The target is the Retrovirus-related Pol polyprotein from transposon TNT 1-94, from Austropuccinia psidii MF-1.

Target sequence: MFNRKARIWSKFQKLMYDDSLKDFIENTQKCLNDISAVGIAVEEDILAFSILTKLPEEFHFLIEKATLNAETQGNPNTILNVLHEAALKEEALSMDNTRSLVIKKDNFP

Starting antibody Fv, with each chain numbered sequentially: VH: EVQLVQSGAEVKKPGSSVKVSCKASGGTFSNVTYNWVRQAPGQGLEWMGGIFALNGSTNYAQKFQGRVTITADESTSTAYMELSSLRSEDTAVYFCARQGRYNPSTLRIWGQGTMVTVSS VL: QSVLTQPPSASGTPGLRVTISCSGSSSNIGSNDVNWYQHLPGTAPKLLIHSDDFRRSGVPDRFSGSKSGTSASLAISGLQSEDEADYYCAAVDSSLGGFVFGGGTKLTVL

Folding the sequences together gives this model.
């Protein structure tokens, strides 16, 4: 029981964006559903900030521009809706390409 | 959407070399590692090596060290794999694969493969 | 001989569950993420599962991955005829300094 909660939380912590906004949205939603189903008590703003830290900085700017105020950014569903709209409009791909040279990964495993 | 398109099938004689190309479109080329993986008939997938396109840094599997040369041409968004001193056991389908930009443990996008046949 | 060990074949009945094992070592699966690729001969391999247990977008939720110690497993529930393919586990090997693959498992749906 504790082991199951820890495993579900660790999976969410491990999640990262990798060139597919659709992949990220689907996996994030699954993790949030699992967190809720197993009864991990965590504030919504903590979940929202955790989602933001998994994204490159160019998405933080997108979310800020697309939301009405900082309180809506503290809601995980609001962040996912903004990302979903961006995926449909291809803005995330454009933003990703624009900022990719600033956010470099190690070139080998 | 990123796509990788490889050069066409080749028939080569033992002792010669082959150079397979892999053209990337629909995304950034430079800050990404491109890998080459082959599959001999009836065999599994085998990693050969890769190149970080931004600075040309290469990493080769020990088995192919000395025979494989991987290069990248940013101006054409194309990666190349050249395998020299070909033998019949080098007959295989050769794939290029684009490594995850943020998760380097993944081979996220693959080319269609290039059949290379080595025969007398 | 592949660095990661998979059964060469597996079979399952439509609608049921099948699992494919992958055994490695501390230098690969034990310390690095496991990925799973689906390969239909004549086509490009396709990333199915990454980071041990995350599905790539568009992969049905009946596919799941897991890892324990130096071993990993791919599970397919609700098995369908289109799941018939070759499946490969893969990981970075820190000792060899590159990607290593399992030998592949040919899944037959009967």
């Amino acid at each position: 029981m504790f082991n199951r909660k820890a495993r579900i939380w660790s999976k969410f912590q491990k999640l990262m964006y990798d060139d597919s906004l659709k992949d990220f949205i689907e996996n994030t939603q699954k993790c949030l559903n699992d967190i809720s189903a197993v009864g991990i008590a965590v504030e919504e703003d903590i979940l929202a900030f955790s989602i933001l830290t998994k994204l490159p900085e160019e998405f933080h700017f997108l979310i800020e521009k697309a939301t009405l105020n900082a309180e809506t950014q503290g809601n995980p569903n609001t962040i996912l809706n903004v990302l979903h709209e961006a995926a449909l409009k291809e803005e995330a791909l454009s933003m990703d390409n624009t900022r990719s040279l600033v956010i470099k990964k190690d070139n080998f495993p | 959407e990123v796509q990788l398109v490889q050069s066409g099938a080749e028939v080569k004689k033992p002792g010669s070399s082959v150079k397979v190309s892999c053209k990337a479109s629909g995304g950034t080329f430079s800050n990404v590692t491109y890998n080459w993986v082959r599959q001999a008939p009836g065999q599994g997938l085998e990693w050969m090596g890769g190149i970080f396109a931004l600075n040309g840094s290469t990493n080769y599997a020990q088995k192919f060290q000395g025979r494989v040369t991987i290069t990248a041409d940013e101006s054409t968004s194309t990666a190349y794999m050249e395998l020299s001193s070909l033998r019949s056991e080098d007959t295989a389908v050769y794939f290029c694969a684009r490594q995850g930009r943020y998760n380097p443990s993944t081979l996220r996008i693959w080319g269609q493969g290039t059949m290379v046949t080595v025969s007398s | 001989q592949s660095v990661l060990t998979q059964p060469p074949s597996a079979s399952g009945t439509p609608g049921l569950r099948v699992t494919i094992s992958c055994s490695g070592s501390s230098s690969n699966i034990g310390s690095n993420d496991v990925n799973w690729y689906q390969h239909l001969p004549g086509t490009a391999p396709k990333l199915l599962i990454h980071s041990d247990d995350f599905r790539r977008s568009g992969v049905p939720d009946r596919f799941s991955g897991s890892k324990s110690g130096t071993s990993a497993s791919l599970a397919i529930s609700g098995l369908q005829s289109e799941d018939e393919a070759d499946y490969y586990c893969a990981a970075v090997d820190s000792s060899l300094g590159g990607f290593v693959f399992g030998g592949g498992t040919k899944l037959t749906v009967l």

All structures and binding outcomes here come from computation, not measurement.

How does heavy Q99L + light F54L compare with the starting design, the first incumbent? Heavy Q99 has no steady target contact, while light F54, in CDR-L2, rests against target K11, K14, L15 and N27.

Result: The variant scores far below the incumbent and cannot be placed reliably on the target. Losing the aromatic ring is a plausible cause, though neither substitution is tested alone.

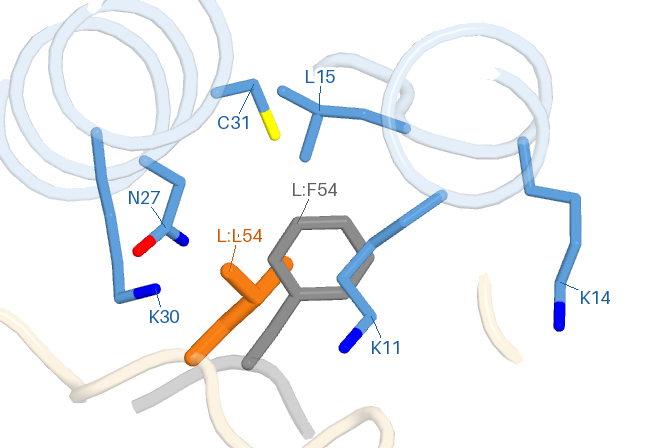
Light F54L near target K11, K14, L15 and N27, with the old side chain gray, the new one orange and target residues blue. In every panel, a dashed line is a polar contact in that particular model; the text goes by what most predictions agree on, which may be fewer bonds.

What does heavy S57Y + heavy N103M do? Heavy S57 makes no lasting contact; heavy N103, in CDR-H3, touches target D18 and forms a backbone hydrogen bond with it.

Result: The pair is predicted to impair binding. Methionine keeps both contacts and adds target M16, but the binder shifts and heavy R101 loses its salt bridge to target D19, which may outweigh the gain.

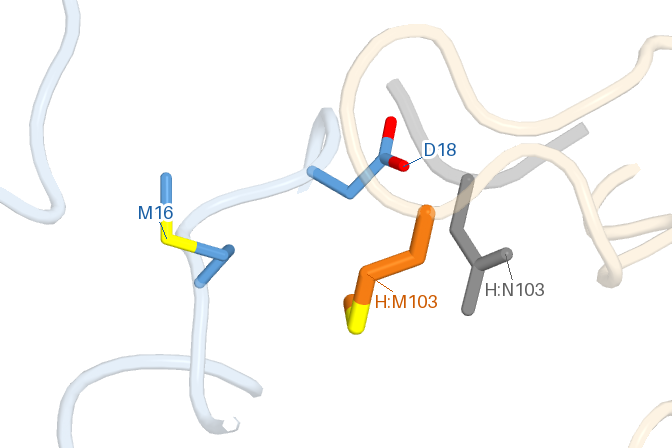
Heavy N103M beside target M16 and D18.

Does heavy G50I + heavy R108Y help or hurt? Heavy G50 has no regular target partner. Heavy R108, in CDR-H3, lies against target D18, hydrogen-bonds to its backbone and forms a salt bridge with target D23.

Result: It is expected to hurt, and no dependable pose emerges. Removing a positive charge from this acidic patch may contribute, as may the bulk replacing glycine.

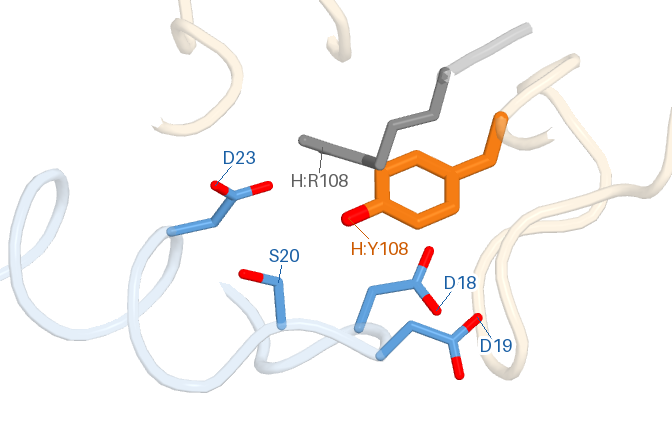
Heavy R108Y near target D18, D19, S20 and D23.

How does heavy G27D + light F54I fare? Heavy G27, in CDR-H1, does not steadily engage the target; light F54 lies against target K11, K14, L15 and N27.

Result: It scores far below the incumbent, and its placement is uncertain. Like leucine, isoleucine may be a poor stand-in for a flat ring, although the new aspartate could share the blame.

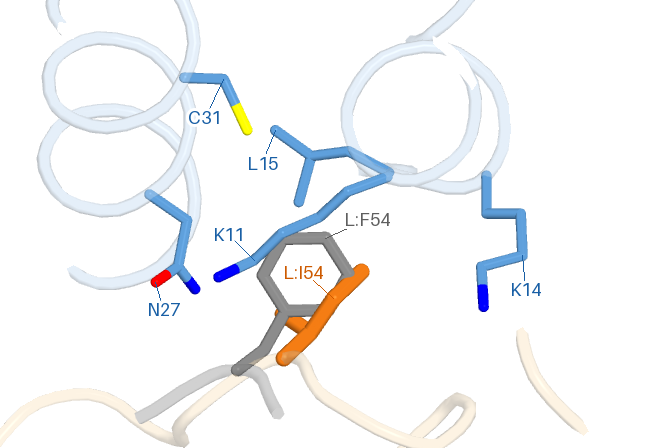
Light F54I among target K11, K14, L15, N27 and C31.

What follows from heavy S57L + heavy R101H? Heavy S57 has no stable contact. Heavy R101, in CDR-H3, makes a backbone hydrogen bond to target D18 and a close-packed salt bridge with target D19.

Result: Binding is predicted to be impaired. Histidine makes backbone bonds to both aspartates but no salt bridge, and leucine only grazes target F108. The mostly neutral histidine probably cannot replace arginine's charge.

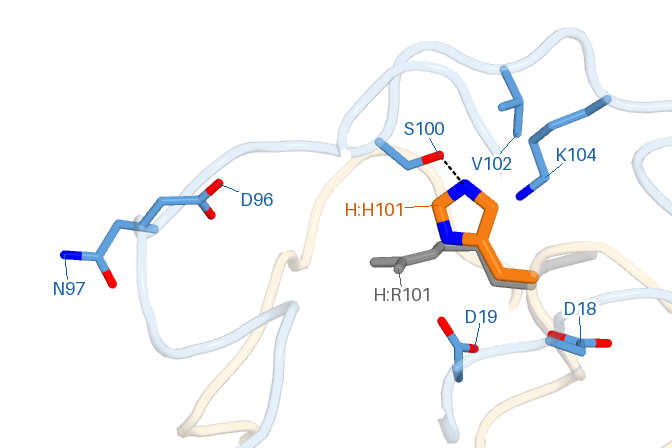
Heavy R101H near target D18, D19 and D96.

What about heavy F52I alone? This CDR-H2 phenylalanine has no consistent target contact.

Result: The variant scores about level with the incumbent, which stays. Isoleucine meets target F108, but this hydrophobic contact brings no evident benefit.

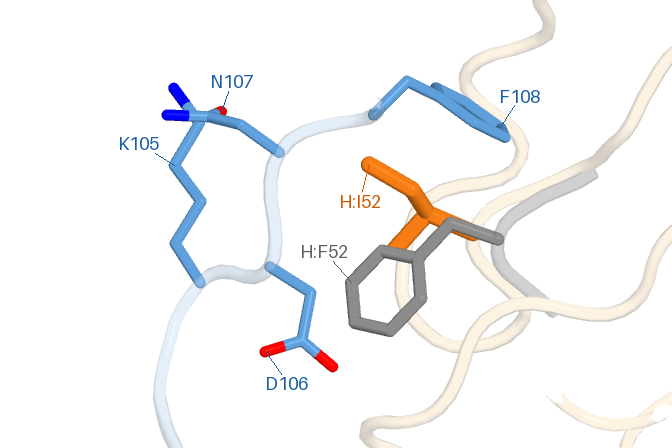
Heavy F52I near target K105, D106, N107 and F108.

How does light D52W affect the interface? The aspartate, in CDR-L2, forms a salt bridge with target K14.

Result: The substitution is expected to hurt. Tryptophan only brushes target K14, and in the shifted pose light D33 also loses its bridge to that lysine. A new bridge from light R56 to target D23 apparently does not repay the two lost charge pairs.

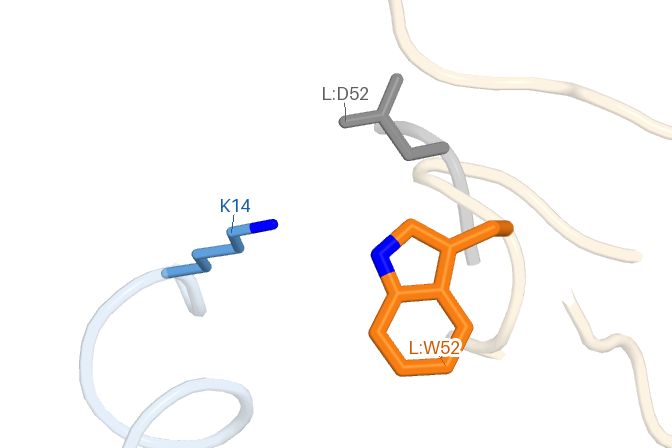
Light D52W beside target K14.

What happens with heavy R101D + heavy Y102L? Heavy R101 pairs with target D19, heavy Y102 sits against target Y17, D18 and P56, and both make backbone hydrogen bonds to target D18.

Result: The pair is predicted to impair binding severely, leaving no trustworthy pose. An aspartate facing two target aspartates is likely to be repelled, though its effect cannot be separated from the loss of tyrosine.

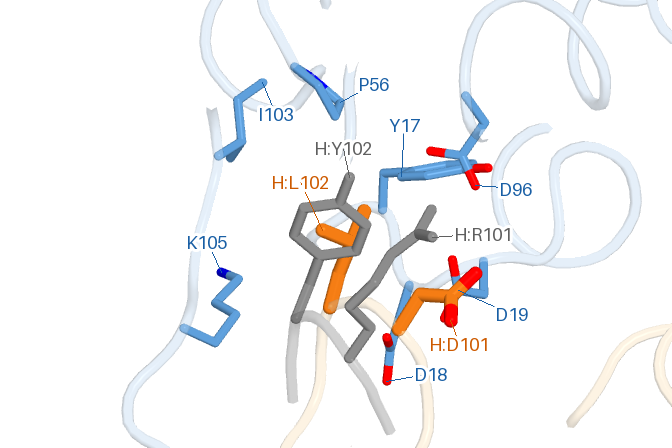
Heavy R101D + heavy Y102L, laid onto the earlier pose, near target Y17, D18, D19 and P56.

Where does heavy F52Y + heavy R98Y land? Heavy F52 lacks a steady contact, while heavy R98, in CDR-H3, forms a salt bridge with target D19.

Result: It scores above the incumbent, and both substitutions carry forward. Heavy Y52 makes no steady contact and heavy Y98 just skims target D19. As the binder moves, heavy R108 settles against target D19 but loses its bridge to target D23. These contacts do not readily explain the gain.

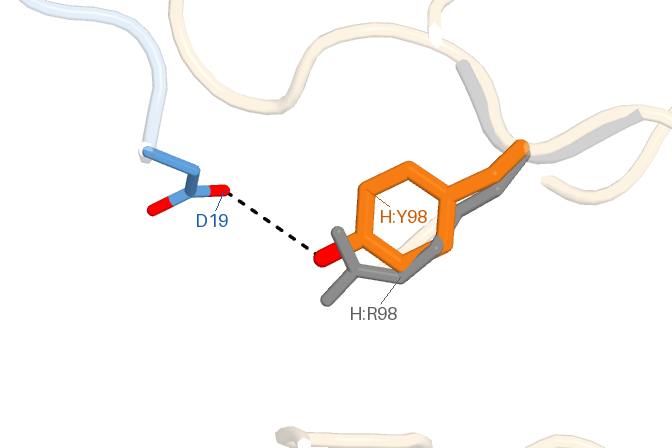
Heavy R98Y near target D19, with the old binder laid onto the new pose.

What is the effect of light R55L + light S57H, both in CDR-L2? Light R55 makes a backbone hydrogen bond to target N27 and lies near the like-charged target K30. Light S57 touches target K22 and D23 and hydrogen-bonds to target D23 and E26.

Result: Predicted binding is about unchanged, and the incumbent stays. The hydrogen bonds survive, the like-charge pairing disappears and histidine adds packing against target E26. Heavy R108 loses its packing against target D19, perhaps offsetting any benefit.

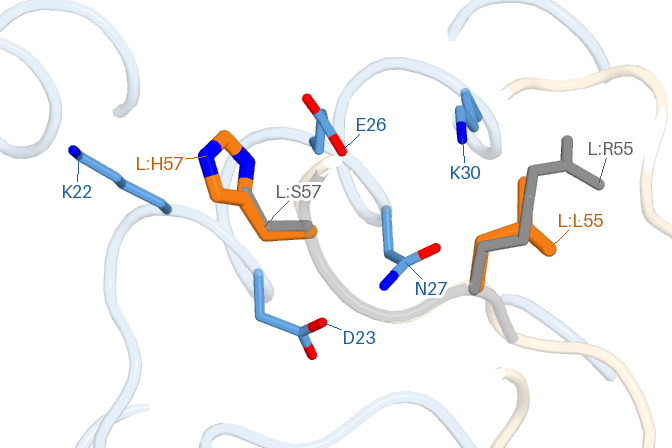
Light R55L + light S57H near target K22, D23, E26, N27 and K30.

How does heavy Y98F + heavy Y102A compare? Heavy Y98 skims target D19; heavy Y102 contacts target Y17, D18 and P56.

Result: This variant scores below the incumbent. Phenylalanine has no steady contact, while alanine keeps the backbone bond to target D18 and meets target M16 but gives up target Y17 and P56. The smaller side chain may cover too little surface, though the hydroxyl lost at heavy 98 could also matter.

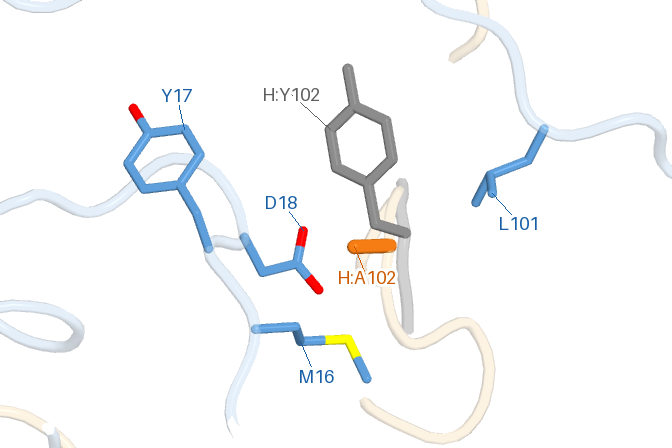
Heavy Y102A near target M16, Y17 and D18, with the old binder laid onto the new pose.

What does light D52E do? It adds one methylene to the acid that pairs with target K14.

Result: It is predicted to improve binding and joins the incumbent. Glutamate keeps the salt bridge, and the pose adjusts so that heavy R108 gains bridges to target D18 and D23. Taken with the tryptophan variant, this suggests that negative charge suits the position and that extra reach lets the binder settle more favorably.

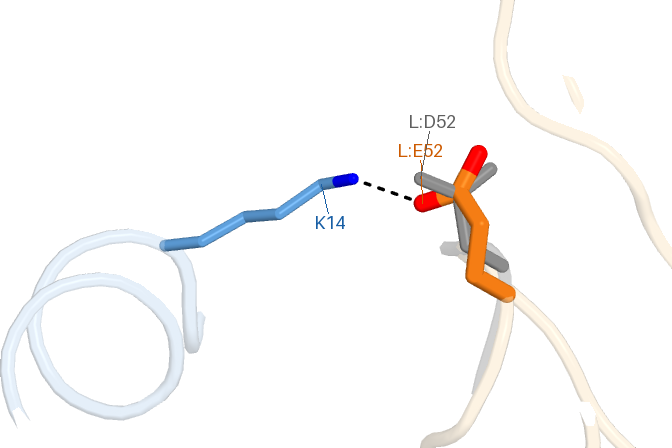
Light D52E beside target K14.

And light F54Y, which adds a single hydroxyl? The existing ring nestles among target K11, K14, L15 and N27.

Result: It is expected to hurt badly. Tyrosine hydrogen-bonds to the backbone of target K11 and reaches target C31, but leaves target K14. Light D53 loses its backbone bond to target K11, and heavy R108 its bridge to target D18. The site seems to fit phenylalanine so closely that even a hydroxyl displaces the binder.

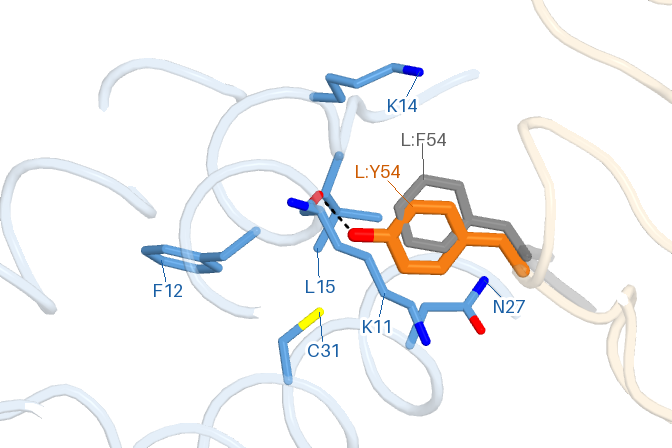
Light F54Y among target K11, K14, L15, N27 and C31.

What comes of heavy G27T + heavy T106P? Heavy G27 has no persistent contact, and heavy T106, in CDR-H3, lightly touches target D18.

Result: The pair scores below the incumbent. Neither new residue engages the target, but the pose changes: heavy R101 and Y102 lose their backbone bonds to target D18, and heavy R101 its bridge to target D19. Altered loop geometry is a possible cause, since both substitutions restrict the backbone.

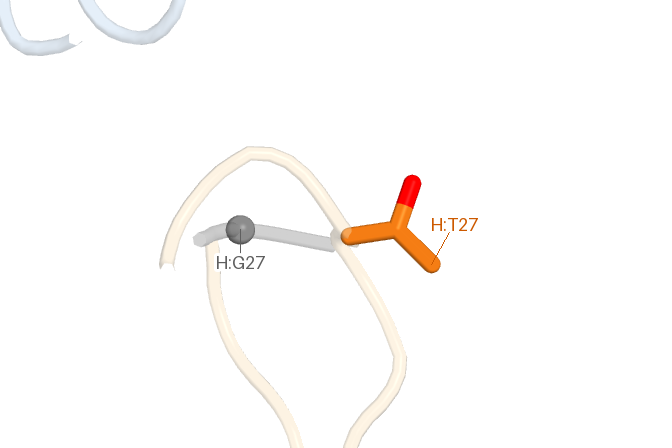
Heavy G27T, with the old binder laid onto the new pose and no target residue close enough to draw.

How does heavy V32Y + heavy Y102R perform? Heavy V32, in CDR-H1, has no steady contact; heavy Y102 now rests against target Y17 and D18, with a backbone bond to the latter.

Result: The pair is expected to help, and the variant becomes the incumbent. Arginine keeps the backbone bond and lies along target M16, D18 and T98, while heavy Y32 grazes target D19 and S100. In the shifted pose, heavy T33 gains hydrogen bonds to target S100 and L101, though heavy R108 loses its bridge to target D18. The wider footprint and added positive charge near an acidic loop may explain the gain, but neither substitution can be credited alone.

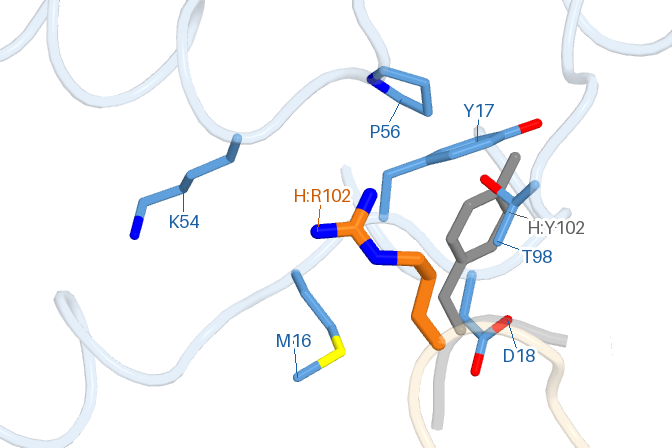
Heavy Y102R near target M16, Y17, D18 and T98, with the old binder laid onto the new pose.

What does heavy N55E + heavy N103T bring? Heavy N55, in CDR-H2, has no regular partner, and heavy N103 makes a backbone hydrogen bond to target D18.

Result: It scores about even with the incumbent and is not kept. Glutamate forms a salt bridge with target R99, and threonine adds a hydrogen bond to target D18. Losses elsewhere may cancel these gains, as heavy S57 releases target K104 and heavy P104 leaves target I103.

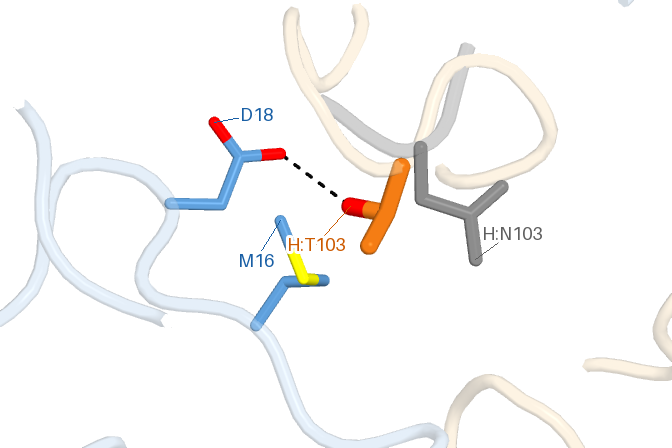
Heavy N103T beside target M16 and D18.

How does heavy A53P fare? This CDR-H2 alanine makes no sustained target contact.

Result: Little change in binding is predicted, so the incumbent stands. Proline makes no steady contact either and seems tolerated, although light S95 loses a backbone bond to target K105.

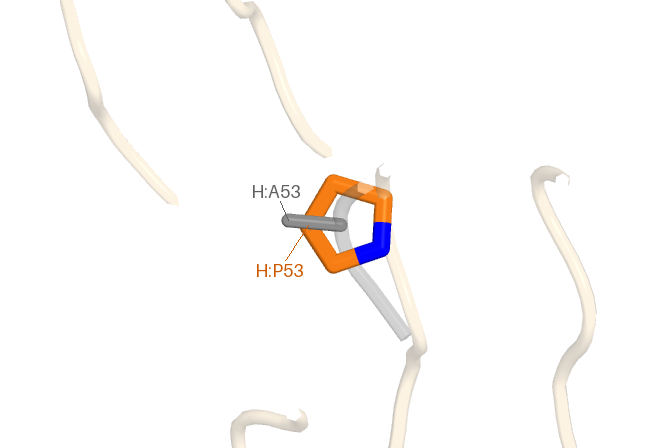
Heavy A53P, with no target residue close enough to draw.

The best design overall carries heavy V32Y + heavy F52Y + heavy R98Y + heavy Y102R + light D52E. It scores far above the starting design, and its interface is modelled with confidence.

Final sequence: VH: EVQLVQSGAEVKKPGSSVKVSCKASGGTFSNYTYNWVRQAPGQGLEWMGGIYALNGSTNYAQKFQGRVTITADESTSTAYMELSSLRSEDTAVYFCAYQGRRNPSTLRIWGQGTMVTVSS VL: QSVLTQPPSASGTPGLRVTISCSGSSSNIGSNDVNWYQHLPGTAPKLLIHSEDFRRSGVPDRFSGSKSGTSASLAISGLQSEDEADYYCAAVDSSLGGFVFGGGTKLTVL

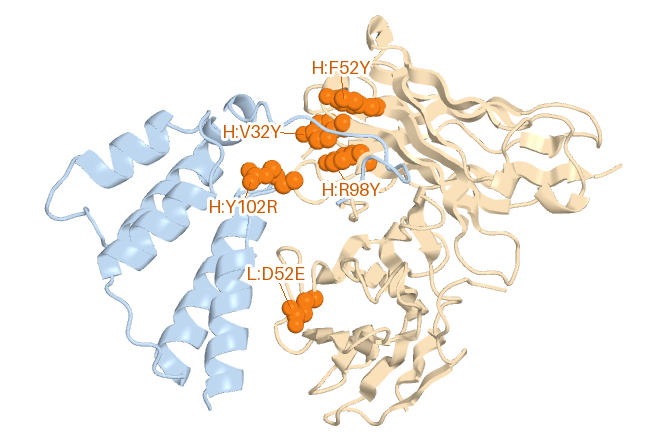
The final complex, with the target pale blue, the binder pale orange and side chains that differ from the start as orange spheres.

Along the target's helical surface, the predictions favor phenylalanine at light 54, seated among target K11, K14, L15 and N27. They also favor acids near the lysines: in the final model, light D33 pairs with target K14 and light D53 with target K11. At light 52, glutamate is preferred to aspartate, although its own salt bridge is not among the final contacts. Light 55 and 57 supply hydrogen bonds and tolerate the one pair of replacements tried.

At the acidic patch of target D18, D19 and D23, the predictions favor an arginine-rich CDR-H3. Heavy 101 to 103 hold target D18 through backbone hydrogen bonds, heavy R101 bridges to target D19 and D96, and heavy R108 bridges to target D23. Not every charge pair is needed, since heavy R98 gives way to tyrosine in a favorable double substitution. The final model also engages the target's C-terminal stretch, with hydrogen bonds from heavy T33 and Y52 to target S100, and nonpolar packing of heavy P104 and light V92 against target I103 and F108.

The clearest things to avoid are tyrosine at light 54 and tryptophan at light 52, each unfavorable alone. Paired substitutions also argue, less directly, against aliphatic residues at light 54, losing arginine at heavy 101 or 108, smaller nonpolar residues at heavy 102, methionine at heavy 103 and proline at heavy 106. Overall, the predictions favor new contacts that leave the phenylalanine in its seat and the CDR-H3 backbone bonded to target D18.